The target is Cupin, from unclassified Betaproteobacteria; the sequence shown may be one domain of it.

Target sequence: MPNHFSFDEPAPLPEIDFPRPDRLISGNPQRTTWNRYEREGVFAGEWACEVGAWRIEFGPHMHEYFQVISGRCRVTDDNGVTKEYGPGDSFVGGPGLAGTFEVIEPILKRYMIVDRPV

Starting binder, a nanobody, with residues numbered in order along the chain: QVQLQESGGGLVQAGGSLRLSCTASGRTLSNYALGWFRQAPGKDREFVAAIRWFSGSTDNAGSVKGRFTISRDNAKNTVYLQMNSLKPEDTAVYYCAAQRSYGFYFDGRNLYWGQGTQVTVSS

In silico complex, binder last:
């Protein structure tokens, strides 16, 4: 794997899944992942999702950055803090984040996820 | 494709211990969550424990917390479930599972499954 590359390069084969039924809140949204980078617990790629909502829980070593390319989402943590993200907006979530991820308009986001012990 | 093979099931008296093993093959596991589900007769398959392969972070169902410990051996591509203080209600077929997971524990429905190993806990 080269030490740098562009997301303009041909996309990898997508991976498709759906939220786990016991976490699902609304809809049955298909999630599509094009993971472009994968080293030592670091992942980067693009992700799309249909309208729906489900519970999320970040582990003790997980961090995620994403930027919304199109669509709109909302994150509500278990303390009730709610933020929305539309095109051009960026999100950072860190260890122990627990709450709800809601896709309000079909979304495409670019992400980097780190899941490494310190 | 990930292929999973369980071993270590059997019959044990209540209060006893067993260690289950699950060996994974077919792919590098660095971006996978591996773990265990169980299914008692007439019941739905339920989550038991998981480990994120690269980070070593673990998660346990409340019903087994403090009694079961999940761990891994990187060199052997093997995940272990150490089951202590076993109770008759732990009787089930135990299935190893794996999912490509970008930092999460079994957050979707696209899992690879082993064929299962029977654990029977007698009174």

Every structure and every outcome below is computed, and no binding has been measured.

## Step 1: Y to W at position 102

Y102 sits in the binder's third loop, CDR3. In the starting design it hydrogen-bonds to the target's E15 and lies against T33, N35 and F43, all on target strands. The change swaps one aromatic ring for a larger one.

Scored by prediction, Y to W at position 102 is a loss. W102 still rests on E15, N35 and F43, but the hydrogen bond to E15 is gone, and so is the contact with T33. New salt bridges from the binder's D59 to the target's R20 and R23 don't rescue the design. The likely reason is the missing tyrosine hydroxyl, which tryptophan can't replace. The starting design remains the best so far.

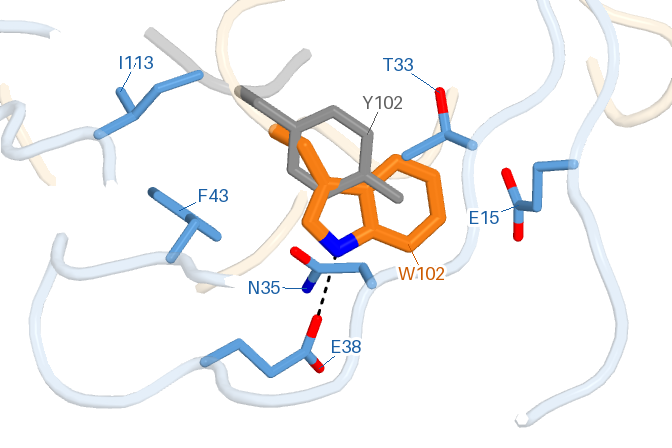
Close-up of Y to W at position 102, with the old side chain gray, the new one orange and target residues E15, T33, N35, E38, F43 and I113 blue. Only one of the repeated predictions is pictured each time, with dashes for its possible hydrogen bonds; a bond that most other predictions lack is treated as absent in the text.

## Step 2: F to W at position 54 and F to L at position 104

Two changes arrive together. F54, in CDR2, covers the target's E40 and G41 in one loop and R116 and P117 in another. F104, in CDR3, sits against the target's F58 and M62.

As long as both changes are included, the binder is expected to underperform the best design so far. W54 gains a hydrogen bond to the backbone of E40 but loses R116 and P117. L104 keeps both of its neighbors. The lost contacts at position 54 may matter most, but the pair was never split, so neither change can be blamed alone. The starting design still leads.

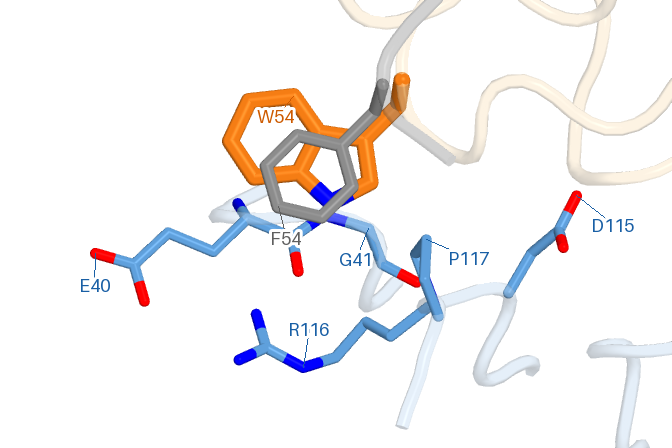
Close-up of F to W at position 54, with target residues E40, G41, D115, R116 and P117.

## Step 3: R to Q at position 100

R100, in CDR3, forms salt bridges with two acidic target residues, E15 and E38. Glutamine is also polar, but it carries no charge.

As far as predicted binding to the target goes, R to Q at position 100 is detrimental. Q100 only grazes E15 and E38, and the neighboring Y102 loses its hydrogen bond to E15. The simplest inference is charge: two acids favor a positive partner, and glutamine can't be one. The starting design is kept again.

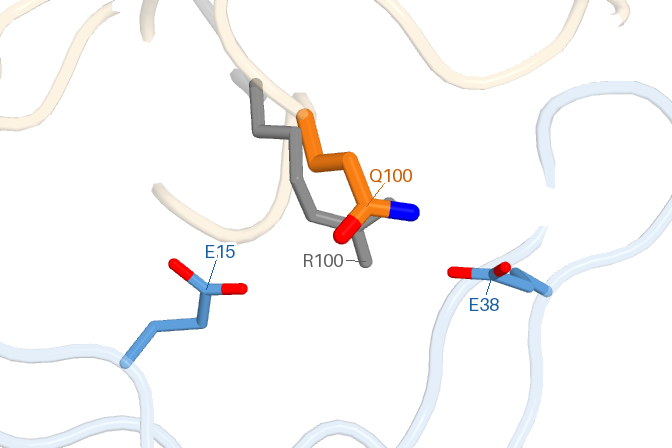
Close-up of R to Q at position 100, with target residues E15 and E38.

## Step 4: G to I at position 103 and D to N at position 107

Both changes fall in CDR3. G103 has no side chain to offer and only skims the target's F43, M62 and D115. D107 has mixed surroundings: it forms a salt bridge with the target's R31, and its backbone hydrogen-bonds to R20 and R31, but its negative charge lies close to that of D17.

Prediction: the two changes together in the binder strengthen binding to the target. The binder settles into a shifted pose. I103 now rests on E15 and T33, while N107 hydrogen-bonds to D17 and, through its side chain, to the backbone of F18. D59 gains salt bridges with R20 and R23, though N31 loses its hydrogen bond to E38. Removing a like charge beside D17 probably helps, but the two changes can't be separated. Both are carried forward in the new best design so far.

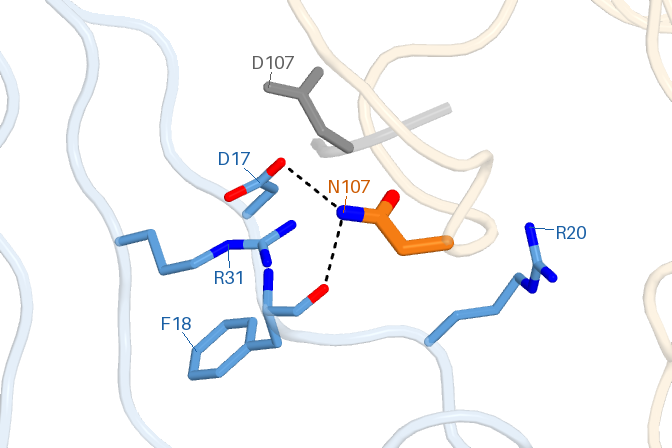
Close-up of D to N at position 107, with the old binder laid onto the new pose and target residues D17, F18, R20 and R31.

## Step 5: S to T at position 101

S101 is a small CDR3 residue resting against the target's F43. Threonine keeps the hydroxyl and adds a methyl group.

Scored by prediction against the new best, S to T at position 101 is a loss. T101 makes only marginal contact with F43 and E38. Nearby, F104 moves off I113, and N107 loses its hydrogen bond to D17. The added bulk may fit poorly here, though that is only an inference. Serine stays.

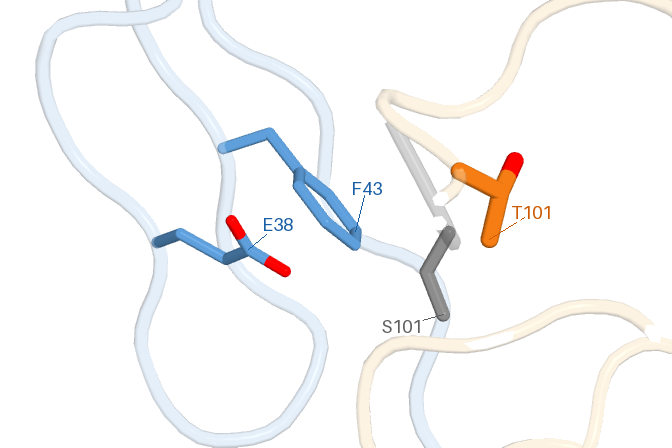
Close-up of S to T at position 101, with target residues E38 and F43.

## Step 6: Y to E at position 105

Y105, in CDR3, leans on the target's R23, a helix residue. The target's R20 and R31 are also nearby. The change trades an aromatic ring for a negative charge.

As long as Y to E at position 105 is included, the binder is predicted to outbind the best design so far. E105 forms salt bridges with R23 and R31, lies along R20 and hydrogen-bonds to its backbone. S101 also picks up a hydrogen bond to E38. Opposite charge is the likely reason: an acid suits a patch of arginines. This change joins the two from step 4 in the new best.

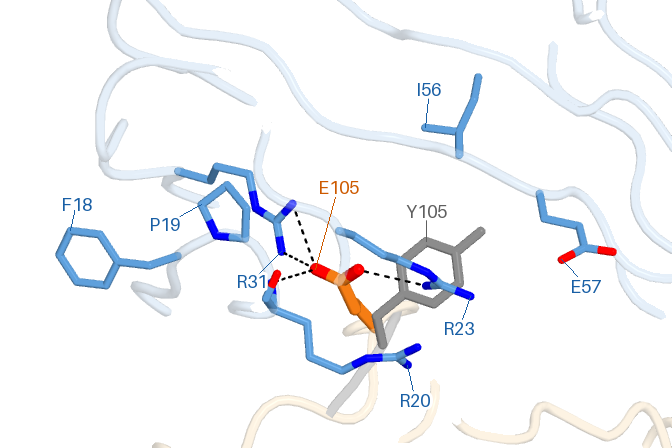
Close-up of Y to E at position 105, with target residues F18, P19, R20, R23, R31, I56 and E57.

## Step 7: R to D at position 109

In the current best, R109, near the end of CDR3, touches only the target's F18. The change replaces a long, positive side chain with a short, negative one.

As far as predicted binding to the target goes, R to D at position 109 is beneficial. D109 hydrogen-bonds to the backbone of F18 and lies against D17. The new hydrogen bond is the probable source of the gain. An acid beside D17 would normally raise a concern about repulsion, and the contacts don't show why it is tolerated. The change is carried forward.

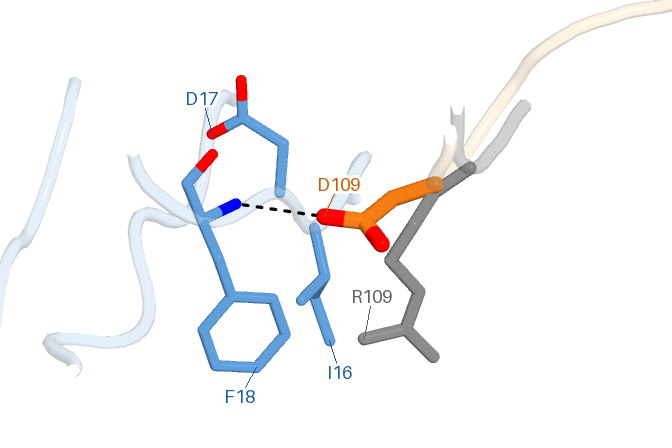
Close-up of R to D at position 109, with target residues I16, D17 and F18.

## Step 8: S to L at position 57

S57, in CDR2, has only faint contact with the target's P60, H61 and D115. Leucine is larger and greasy.

Prediction: S to L at position 57 in the binder weakens binding to the target. L57 reaches G59, but D109 loses its hydrogen bond to the backbone of F18. A touch on glycine is probably poor payment for that loss. The best design so far keeps its serine.

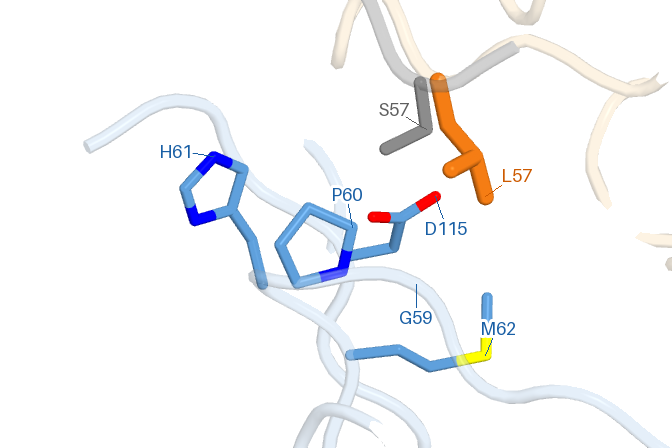
Close-up of S to L at position 57, with target residues G59, P60, H61, M62 and D115.

## Step 9: Y to T at position 102

Position 102 returns with a different replacement. Y102 hydrogen-bonds to the target's E15 and lies against E15, N35 and F43. Threonine has a hydroxyl but no ring.

Scored by prediction, Y to T at position 102 is a large loss. T102 touches F43 alone. S101 loses its contacts with E38 and F43, and F104 also leaves F43. Threonine is probably too small to fill the space or reach E15. Tyrosine stays.

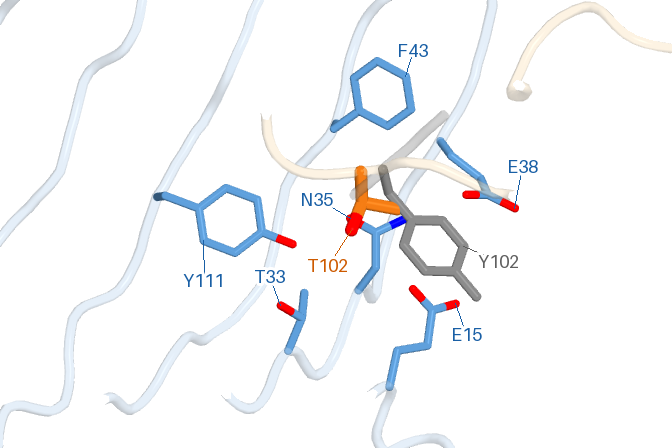
Close-up of Y to T at position 102, with target residues E15, T33, N35, E38, F43 and Y111.

## Step 10: N to W at position 110

N110, at the far end of CDR3, uses its side chain to hydrogen-bond to the backbone of the target's I16. Tryptophan is much bulkier and mostly nonpolar.

As long as N to W at position 110 is included, the binder is expected to fall far behind the best design so far. W110 finds no lasting contact with the target. E105 also lets go of R20, although it gains a hydrogen bond to the target's W54. The likely cause is the loss of a compact polar group for a bulky one. The change is dropped.

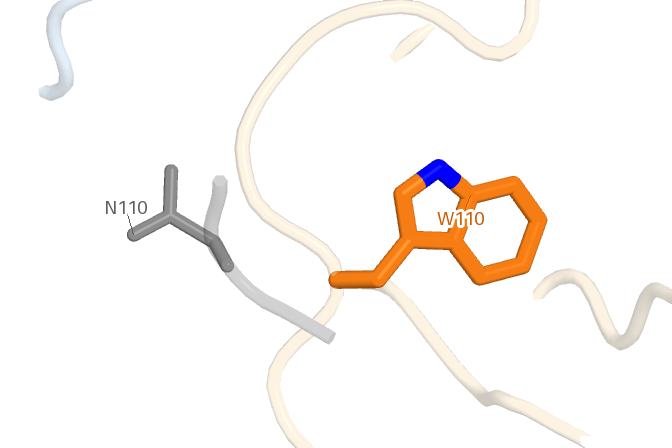
Close-up of N to W at position 110, with the old binder laid onto the new pose and no target residue close enough to be drawn.

## Step 11: S to P at position 101

S101 now hydrogen-bonds to the target's E38 as well as resting on F43. Proline has no hydroxyl.

As far as predicted binding to the target goes, S to P at position 101 is strongly detrimental. P101 stays on F43 but loses the hydrogen bond. N31 gains one to E38 in its place, yet F54 leaves G41 and S55 leaves R116. The missing hydroxyl is a plausible part of the cause. Serine is retained.

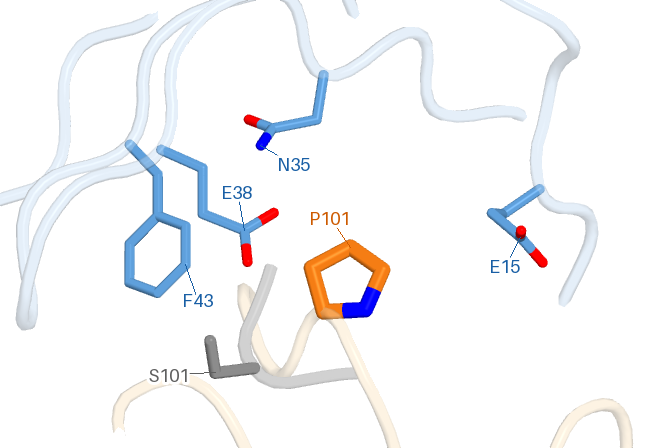
Close-up of S to P at position 101, with target residues E15, N35, E38 and F43.

## Step 12: F to Y at position 54

F54 covers the target's E40, G41, R116 and P117. Tyrosine keeps the ring and adds a hydroxyl.

Prediction: F to Y at position 54 in the binder leaves binding to the target about as it is. Y54 holds all four neighbors and adds a hydrogen bond to R116. The contacts don't show why that extra bond brings no gain. The best design so far keeps phenylalanine.

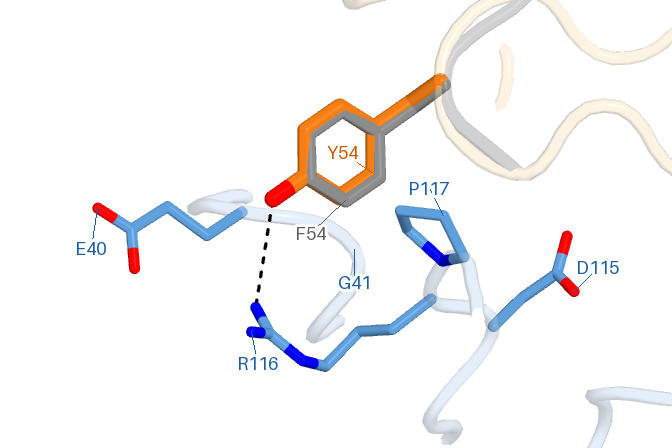
Close-up of F to Y at position 54, with target residues E40, G41, D115, R116 and P117.

## Step 13: E to L at position 105

E105, introduced in step 6, pairs with the target's R23 and R31 and hydrogen-bonds to the backbone of R20. Leucine is similar in size but has no charge.

Scored by prediction, E to L at position 105 is a large loss. L105 only brushes R20, and S101 loses its contacts with E38 and F43. The probable reason is that leucine can't pair with arginines. Glutamate stays.

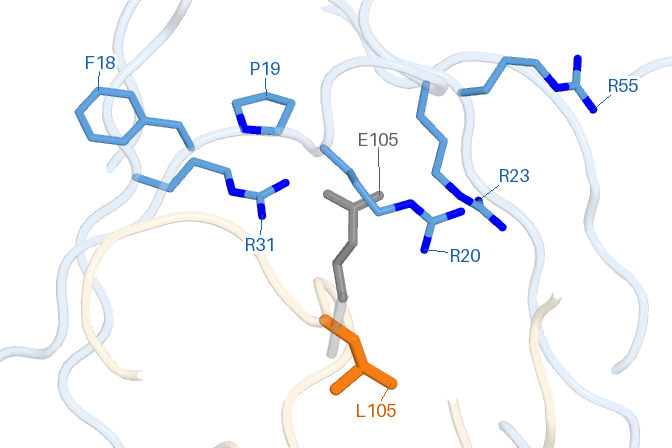
Close-up of E to L at position 105, with target residues F18, P19, R20, R23, R31 and R55.

## Step 14: F to L at position 54 and Y to W at position 102

Two familiar positions change together. F54 still spans E40, G41, R116 and P117 on the target, and Y102 still holds E15 by a hydrogen bond while lying against N35 and F43.

As long as both changes are included, the binder is predicted to underperform the best design so far. L54 keeps only E40. W102 touches E15, T33, N35 and F43 but again lacks the hydrogen bond, and R100 loses its salt bridge with E38. Y to W also lost alone in step 1, on the starting design, so it probably contributes here; the share due to leucine is unknown. Neither change is kept.

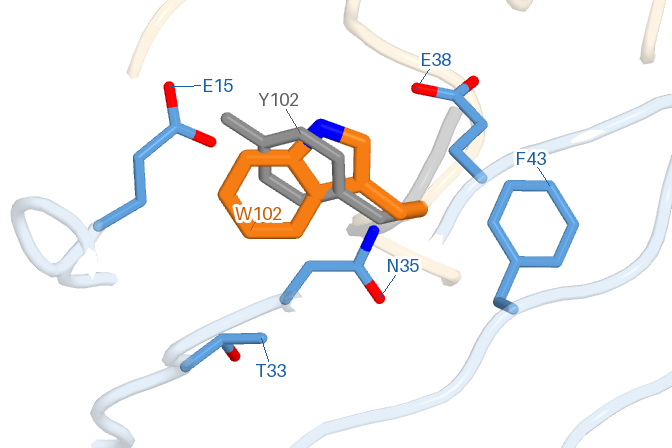
Close-up of Y to W at position 102, with target residues E15, T33, N35, E38 and F43.

## Step 15: R to K at position 52

R52, in CDR2, forms a salt bridge with the target's D115. Lysine keeps the positive charge.

As far as predicted binding to the target goes, R to K at position 52 is strongly detrimental. K52 still pairs with D115, while S101 loses its hydrogen bond to E38 and F104 leaves F43. The preserved salt bridge means that the direct contacts don't explain so large a drop. Arginine stays.

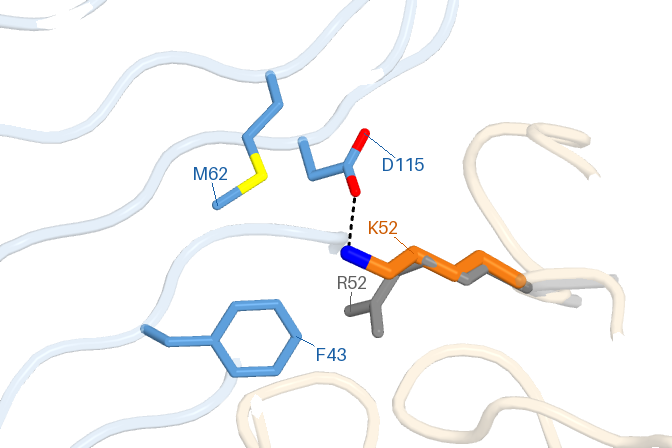
Close-up of R to K at position 52, with target residues F43, M62 and D115.

## The best design

The overall best is the design reached in step 7. It carries I103, N107, E105 and D109, and is predicted to bind far better than the start.

Final binder sequence: QVQLQESGGGLVQAGGSLRLSCTASGRTLSNYALGWFRQAPGKDREFVAAIRWFSGSTDNAGSVKGRFTISRDNAKNTVYLQMNSLKPEDTAVYYCAAQRSYIFEFNGDNLYWGQGTQVTVSS

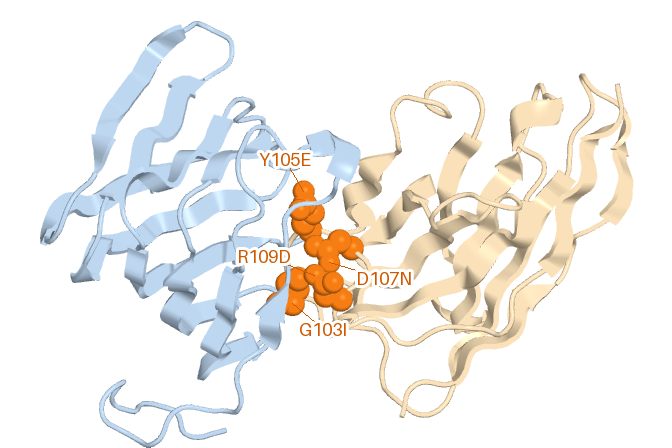
The whole final complex, with the target pale blue, the binder pale orange and the side chains that differ from the start shown as orange spheres.

## What this target wants from a binder

The predictions favor a CDR3 that matches the target's charges. Position 105 wants an acid for R20, R23 and R31, since both tyrosine and leucine do worse there. Position 100 wants a positive charge for E15 and E38. Position 52 favors arginine over lysine, for reasons the contacts leave open.

Shape and polarity matter too. Position 102 wants tyrosine, with both its ring and its hydroxyl, and position 101 wants a small serine. Position 110 favors asparagine over bulky tryptophan, and position 109 favors a short acid over arginine. Position 54 accepts phenylalanine or tyrosine, while tryptophan and leucine appear only in losing pairs. Isoleucine at 103 and asparagine at 107 helped as a pair, so their separate worth is unknown.

What to avoid is losing charge opposite the target's acids or arginines, placing bulk at positions 101 or 110, and adding grease at position 57.